Designing a nanobody against Sm protein G

A tyrosine in a loop marks this site on Sm protein G from Trichomonas vaginalis. Nearby lie a helical glutamate, a hydrophobic patch and the edge of a strand. All structures and binding effects here are predicted by computation, with no input from experimental measurements.

Target sequence: MSVQMTQAQPPYPELKGHLQKQVKIMLNKDREVSGILTGFDHFMNLTIRDAQIKTPYDKAPVFCNSCVIRGTMILSVETLN

Starting nanobody: QVQLQESGGGLVQAGGSLRLSCAASGSTSGIDGMGWYRQAPGKQREFVAISIRGILFYAGSVKGRFTISRDNAKNTVYLQMNSLEPEDTAVYYCNVDVGGRRYWGQGTQVTVSA

In silico complex, binder last:
Amino acid sequence: MSVQMTQAQPPYPELKGHLQKQVKIMLNKDREVSGILTGFDHFMNLTIRDAQIKTPYDKAPVFCNSCVIRGTMILSVETLN
Amino acid sequence: QVQLQESGGGLVQAGGSLRLSCAASGSTSGIDGMGWYRQAPGKQREFVAISIRGILFYAGSVKGRFTISRDNAKNTVYLQMNSLEPEDTAVYYCNVDVGGRRYWGQGTQVTVSA
């Protein structure tokens, strides 16, 4: 059954290990998102639940119950435990 | 088909720093993820960090102490390890995905003394 190695396979077990965990995501333009990682796709777009979005020029964070973060905006992802 | 050349391991005191390098050569068309794993004596190999399509992923155990980077022109991935602790002592393995196949380096020893 090792047929489509580059297509439907889970491309990286490292990515699966972040699912359902609290993560901190660094974005371009010094933005930061924290929340629970709920999913990802082949383009590295991420879905986040209970997200808190921080920017360096805003005084208060922005909250989002569910959001999608485009992979092209993401610099890094770190598990928070 | 793909050769991985690791360097930069060694002995360091706790609190110190090391930088690991891994260069991929050979049939490197289609390189995707490049990253690092480690295996301490008596433990299973564990994920440390990986760079995939410009995005950096880190294990929680390295908690902002390690930084992965890569130079795509040289097909080389780096791991900057700061604030090293004795628990970081392990053989560190480079891992590279080329065309859906995973290649492993021979490993480089990192030893952190108290």

Numbering runs sequentially along each chain, without an antibody scheme. Initially, the binder's CDR loops surround target Tyr12, while its framework and CDR3 meet target Glu14. CDR2 covers the patch around target Met44 and pairs its backbone with the strand at target Leu75 and Val77. Each variant is built from and compared with the working design, the best so far. All mutations are in the binder.

Problem: What happens with methionine in place of Ile55, in CDR2?

Solution: Computed binding goes down. Isoleucine rests against target Met44, Gly71 and Ile74, whereas methionine leaves Gly71 and reaches Leu46 and Val77. A longer, more flexible chain may fit this spot less snugly.

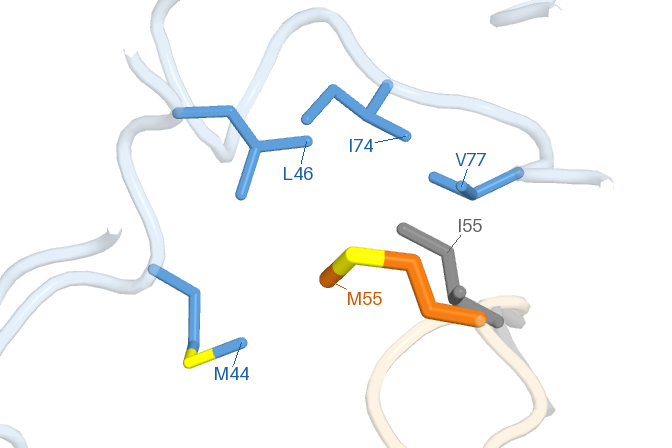
Methionine in place of Ile55 near target Met44, Leu46, Ile74 and Val77, with the old side chain gray (laid onto the new pose), the new one orange and target residues blue. These views use one predicted model apiece and draw its polar contacts as dashes; the text goes by what most predictions agree on, which may be fewer bonds.

Problem: How does CDR2 fare with tryptophan in place of Ile52, leucine in place of Gly54 and tyrosine in place of Phe57?

Solution: This is a far poorer predicted binder, and it cannot be placed reliably on the target. Beforehand, Ile52 contacts target Tyr12 and Met44, Gly54 grazes Ile74 and Leu75, and Phe57 meets Leu15 and Val77. Every replacement is larger, suggesting crowding, but none can be singled out.

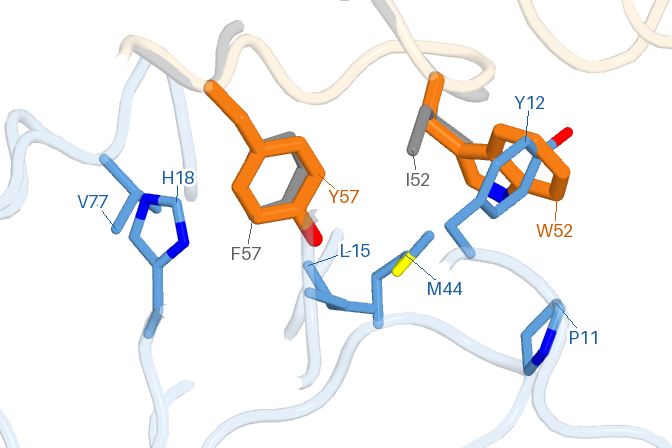
Tryptophan at 52 and tyrosine at 57, laid onto the earlier pose near target Tyr12, Leu15, Met44 and Val77.

Problem: What about serine in place of Ile55 and methionine in place of Phe57?

Solution: The pair is predicted to be beneficial and enters the working design. Serine still touches target Met44 and hydrogen bonds to the Ile74 backbone, while methionine adds Met44 to phenylalanine's contacts. Binder Arg53 now hydrogen bonds to target Tyr12, as Asp32 and Gly33 cease to. The polar bond and adaptable methionine may both help.

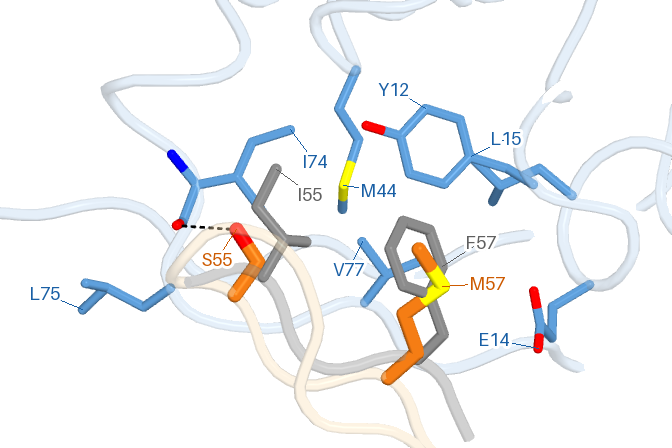
Serine at 55 and methionine at 57 near target Leu15, Met44, Ile74 and Val77.

Problem: What follows from methionine in place of Arg53, glutamine in place of Gly54 and isoleucine in place of Tyr58, all in CDR2?

Solution: The variant is a poorer predicted binder. Methionine lies against target Tyr12 and Met44 but cannot supply arginine's hydrogen bond, one possible cost. Glutamine finds no lasting partner. Isoleucine preserves the backbone pairing with target Val77 and Thr79 and adds contact with Glu78.

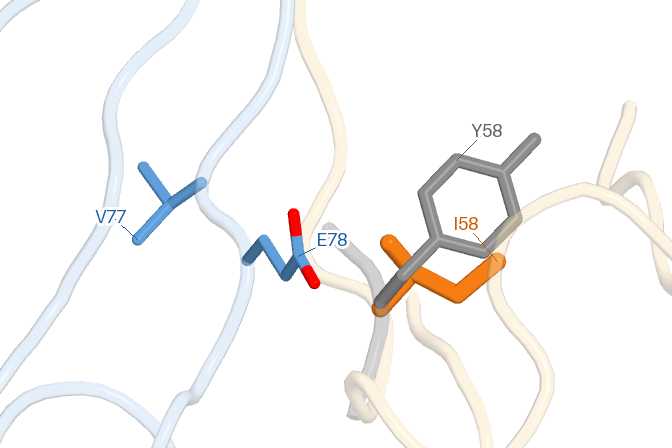
Isoleucine in place of Tyr58 beside target Val77 and Glu78.

Problem: What comes of asparagine in place of Tyr58 and, in CDR3, glutamine in place of Gly100?

Solution: Computed binding drops. Asparagine keeps the strand pairing, and glutamine touches target Ala8, whereas glycine only brushes Gln9. Binder Arg102 leaves target Pro13, and binder Lys63 approaches target Lys24, where like charges may repel.

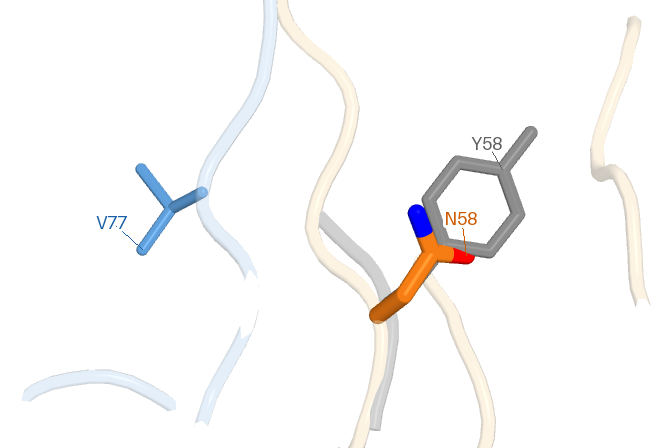
Asparagine in place of Tyr58 beside target Val77.

Problem: How do tyrosine in place of Gly54 and histidine in place of Gly100 fare?

Solution: Together they are predicted to be deleterious. Like the glycines, the rings merely skim target Ile74 and Gln9, respectively. The contacts offer no explanation, though the loops may need glycine's backbone freedom.

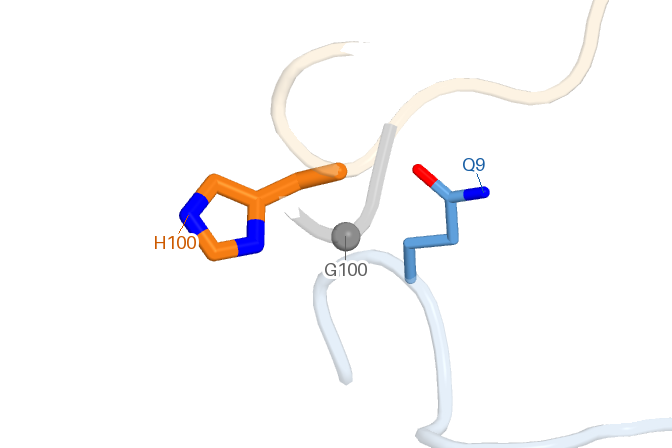
Histidine in place of Gly100 near target Gln9.

Problem: What results from threonine in place of Arg53 and tryptophan in place of Leu56, in CDR2?

Solution: Computed binding falls steeply, and no dependable pose emerges. In the working design, Arg53 hydrogen bonds to target Tyr12, while Leu56 pairs with the strand and rests on Ser76. Threonine may be too short, tryptophan too bulky, or both.

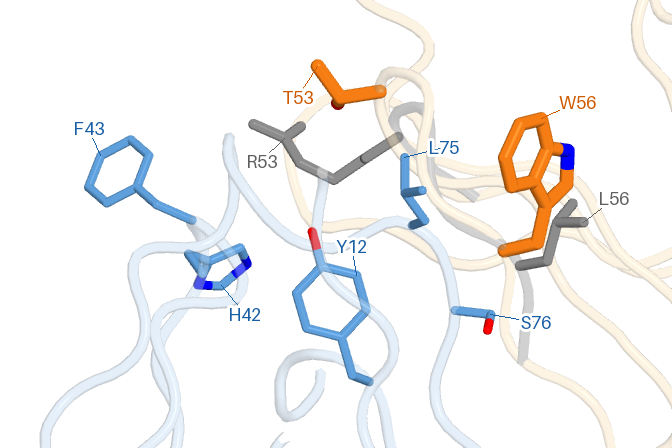
Threonine at 53 and tryptophan at 56 with target Tyr12, His42, Leu75 and Ser76.

Problem: What does tryptophan in place of Met57 do?

Solution: It makes a poorer predicted binder. The ring retains target Leu15, Met44 and Val77 and extends to His18, Leu37 and Leu46. However, binder Arg53 loses target Tyr12, and binder Ile50 moves from Glu14 to Tyr12. Here, filling the patch seems to unsettle neighboring contacts.

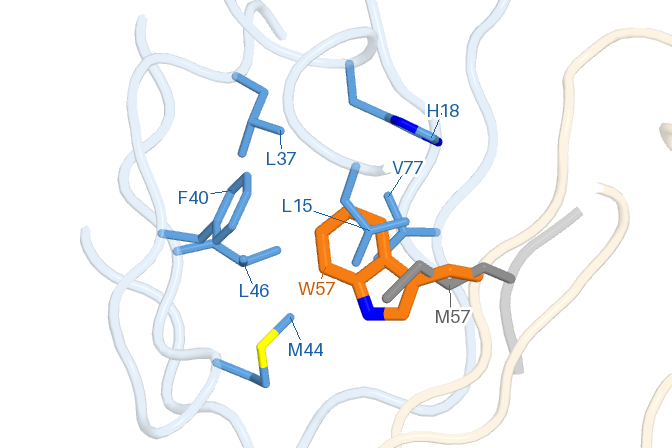
Tryptophan in place of Met57 among target Leu15, His18, Leu37, Met44, Leu46 and Val77.

Problem: What is the effect of methionine in place of Leu56?

Solution: The mutation is predicted to be strongly deleterious. Backbone pairing with target Leu75 and Val77 survives, but contact with Ser76 disappears, and binder Met57 slips off target Met44. Leucine's shape may help seat the loop.

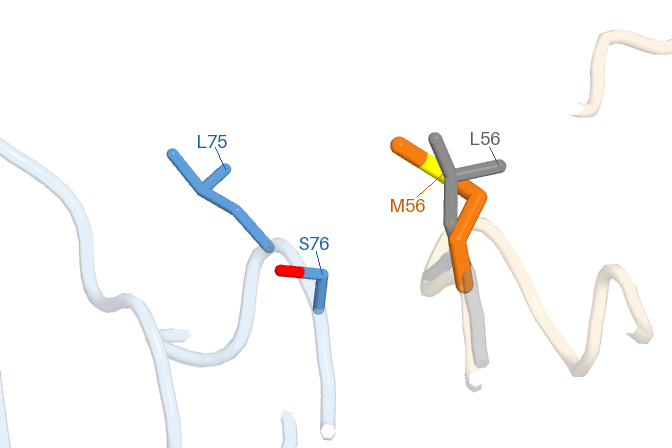
Methionine in place of Leu56 beside target Leu75 and Ser76.

Problem: And phenylalanine in place of Leu56?

Solution: Computed binding goes down sharply. Again the pairing holds, while position 56 loses target Ser76 and binder Met57 loses target Met44. Hydrophobicity alone appears insufficient here.

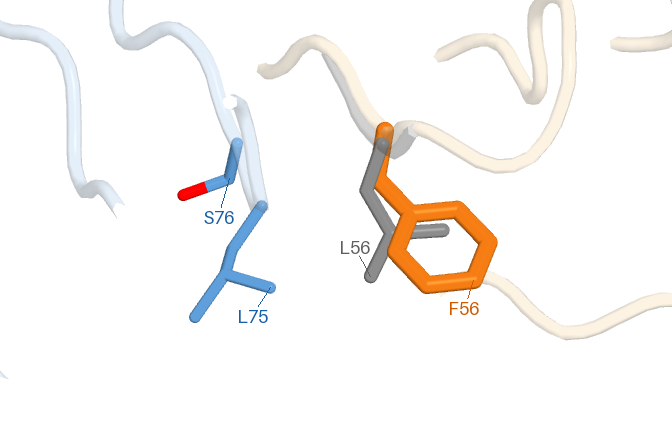
Phenylalanine in place of Leu56 beside target Leu75 and Ser76.

Problem: What happens with phenylalanine in place of Tyr58?

Solution: This is a better predicted binder and becomes the working design. Pairing with target Val77 and Thr79 persists, and the binder backbone adds a hydrogen bond to Thr79. Removing the hydroxyl may let the segment settle better against the strand.

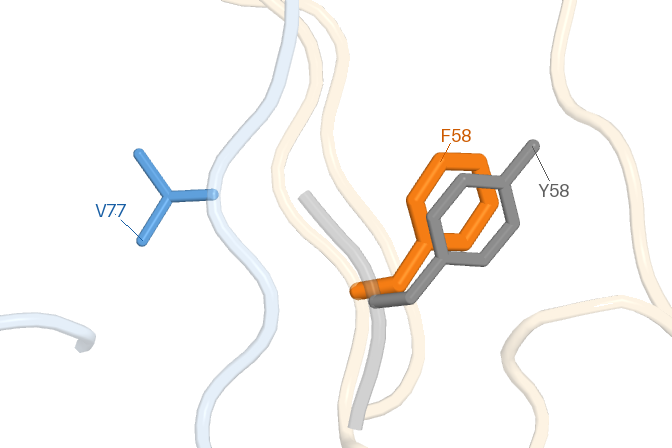
Phenylalanine in place of Tyr58 beside target Val77.

Problem: How does tryptophan in place of Met57 combine with serine in place of Asp97, in CDR3?

Solution: The combination is predicted to be markedly deleterious. Tryptophan spreads across the patch, and serine touches target Tyr12, where aspartate has no stable partner. But the pose shifts, perhaps at a cost: binder Phe47 and Ile50 leave target Glu14, and Arg53 loses its hydrogen bond to Tyr12.

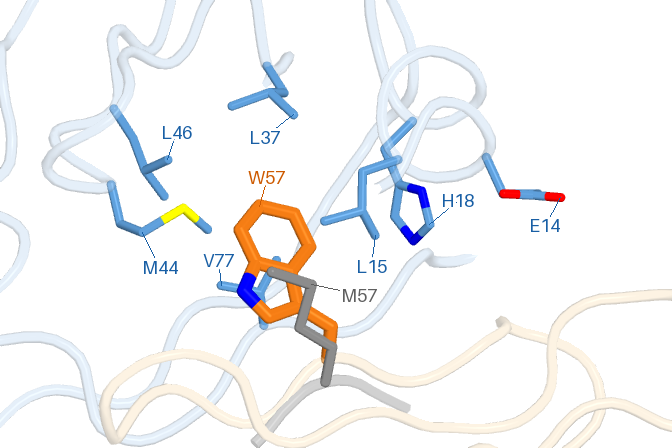
Tryptophan in place of Met57 with target Glu14, Leu15, His18, Met44 and Val77.

Problem: What does tryptophan in place of Met57 do alone, now that Phe58 is present?

Solution: Computed binding declines. Relative to methionine, the ring gives up target Tyr12 and gains His18, Leu46 and Val77. The binder shifts, again separating its Arg53 from target Tyr12 and its Ile50 from Glu14.

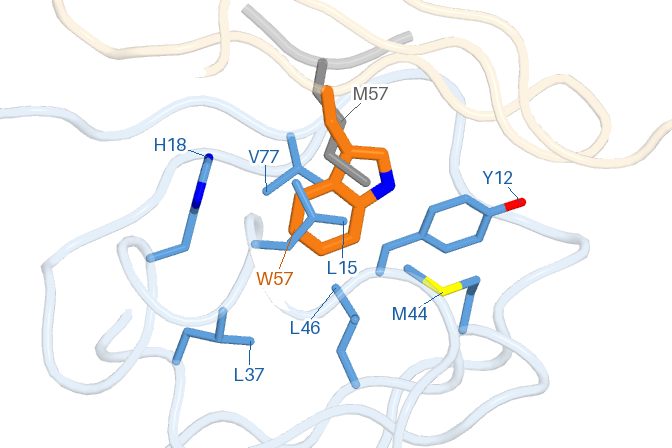
Tryptophan in place of Met57 with target Tyr12, Leu15, His18, Leu46 and Val77.

Problem: What about tryptophan in place of Met57 with phenylalanine in place of Ser29, in CDR1?

Solution: The result is a poorer predicted binder. Neither residue at 29 engages the target steadily. Binder Asp32 and Gly33 hydrogen bond to target Tyr12, but the shift and the Arg53 and Ile50 losses recur, probably because of the tryptophan.

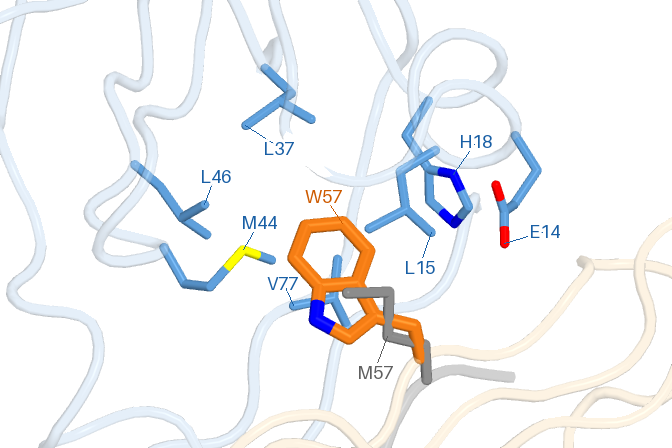
Tryptophan in place of Met57 near target Glu14, Leu15, His18, Met44 and Val77.

Problem: What follows from isoleucine in place of Ser55, tryptophan in place of Met57 and serine in place of Asp97?

Solution: Computed binding goes up, and all three mutations join the working design. Isoleucine trades serine's hydrogen bond for packing against target Ile74, keeping Met44. Tryptophan fills the patch and hydrogen bonds to target Thr79. Ser97 hydrogen bonds to target Glu14, which binder Tyr37 and Phe47 release, and Arg53 stays on Tyr12.

Only Ile55 distinguishes this variant from the earlier tryptophan and serine pair, so it makes the difference in this setting. It plausibly braces the loop so that the large ring fits.

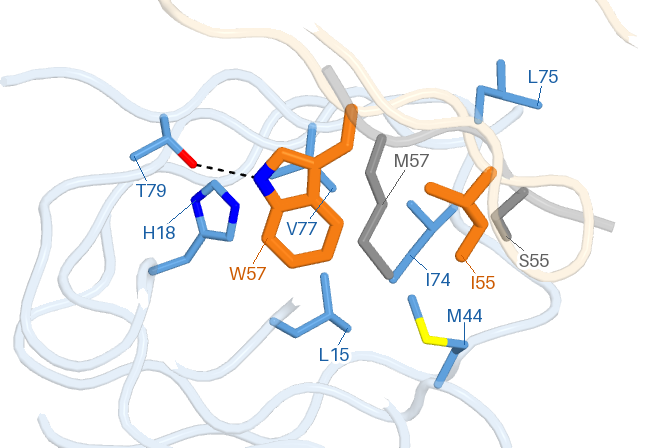
Isoleucine at 55 and tryptophan at 57 with target Leu15, His18, Met44, Ile74, Val77 and Thr79.

Problem: How does arginine in place of Ser97 fare?

Solution: It is a much poorer predicted binder. Arginine replaces serine's hydrogen bond to target Glu14 with a salt bridge and lies against Tyr12, which loses its hydrogen bond with binder Arg53. The long side chain may intrude on its neighbors despite the complementary charge.

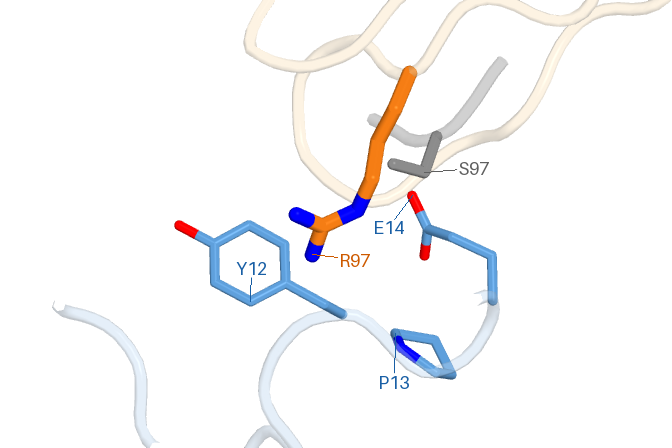
Arginine in place of Ser97 near target Tyr12, Pro13 and Glu14.

Problem: What does proline in place of Leu56 do?

Solution: Proline is predicted to be deleterious. It touches target Ser76 and still pairs with Val77, but the bond to Leu75 disappears, as expected without a backbone NH. Binder Arg53 also stops hydrogen bonding to target Tyr12.

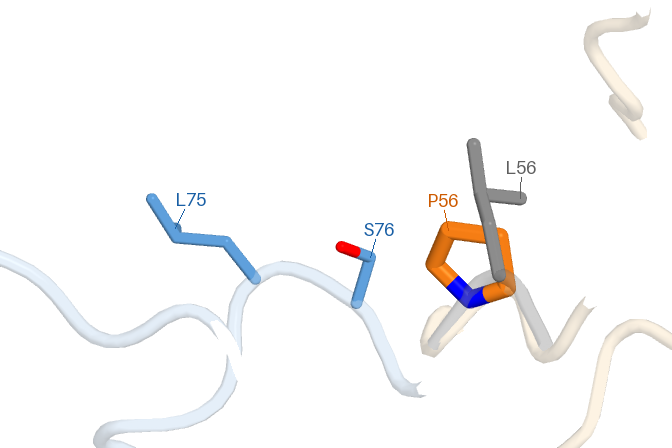
Proline in place of Leu56 beside target Leu75 and Ser76.

Problem: What does methionine in place of Leu56 do in the current working design?

Solution: Computed binding goes down. Pairing holds, and binder Ile52 trades target Glu14 for Met44. This time methionine gains contact with target Ser76, so that contact cannot explain the preference for leucine.

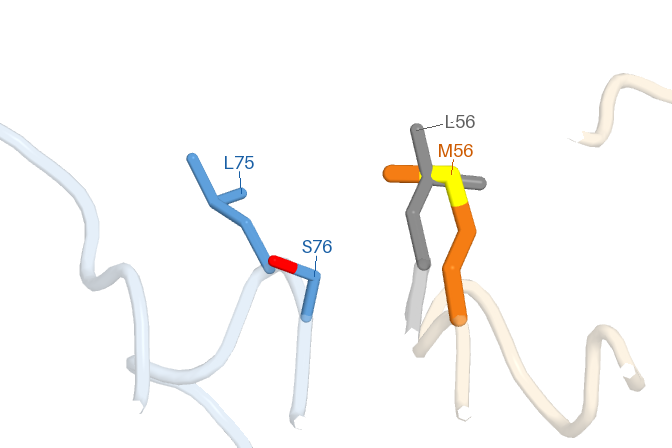
Methionine in place of Leu56 next to target Leu75 and Ser76.

The best design overall is a far better predicted binder than the start, with a confidently modelled interface. It carries tryptophan in place of Phe57, phenylalanine in place of Tyr58 and serine in place of Asp97.

Final nanobody: QVQLQESGGGLVQAGGSLRLSCAASGSTSGIDGMGWYRQAPGKQREFVAISIRGILWFAGSVKGRFTISRDNAKNTVYLQMNSLEPEDTAVYYCNVSVGGRRYWGQGTQVTVSA

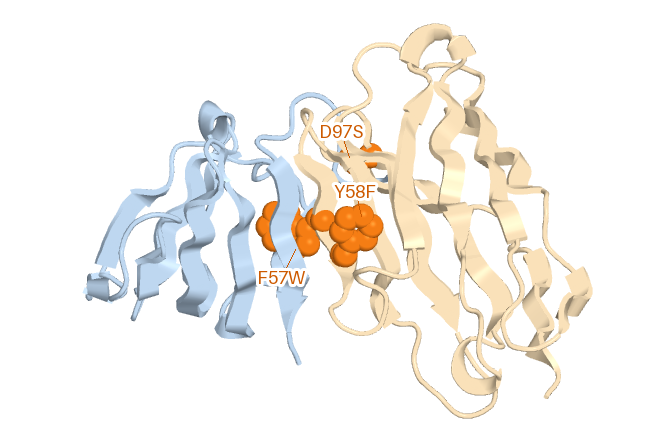
The final complex, with the target pale blue, the binder pale orange and side chains that differ from the start as orange spheres.

The predictions favor a CDR2 backbone paired with target Leu75, Val77 and Thr79, with leucine at binder position 56 and phenylalanine at 58. The hydrophobic patch around target Leu15, Met44 and Leu46 suits tryptophan at 57 when Ile55 and Ser97 accompany it. Target Tyr12 appears best served by packing and a hydrogen bond from binder Arg53, and target Glu14 by a small polar partner at 97.

The predictions disfavor replacing Leu56, arginine at 97, tryptophan at 57 alongside Ser55, and the tested combinations that enlarge Gly54 or Gly100. Added contacts seem to pay only when strand pairing and the hold on target Tyr12 survive.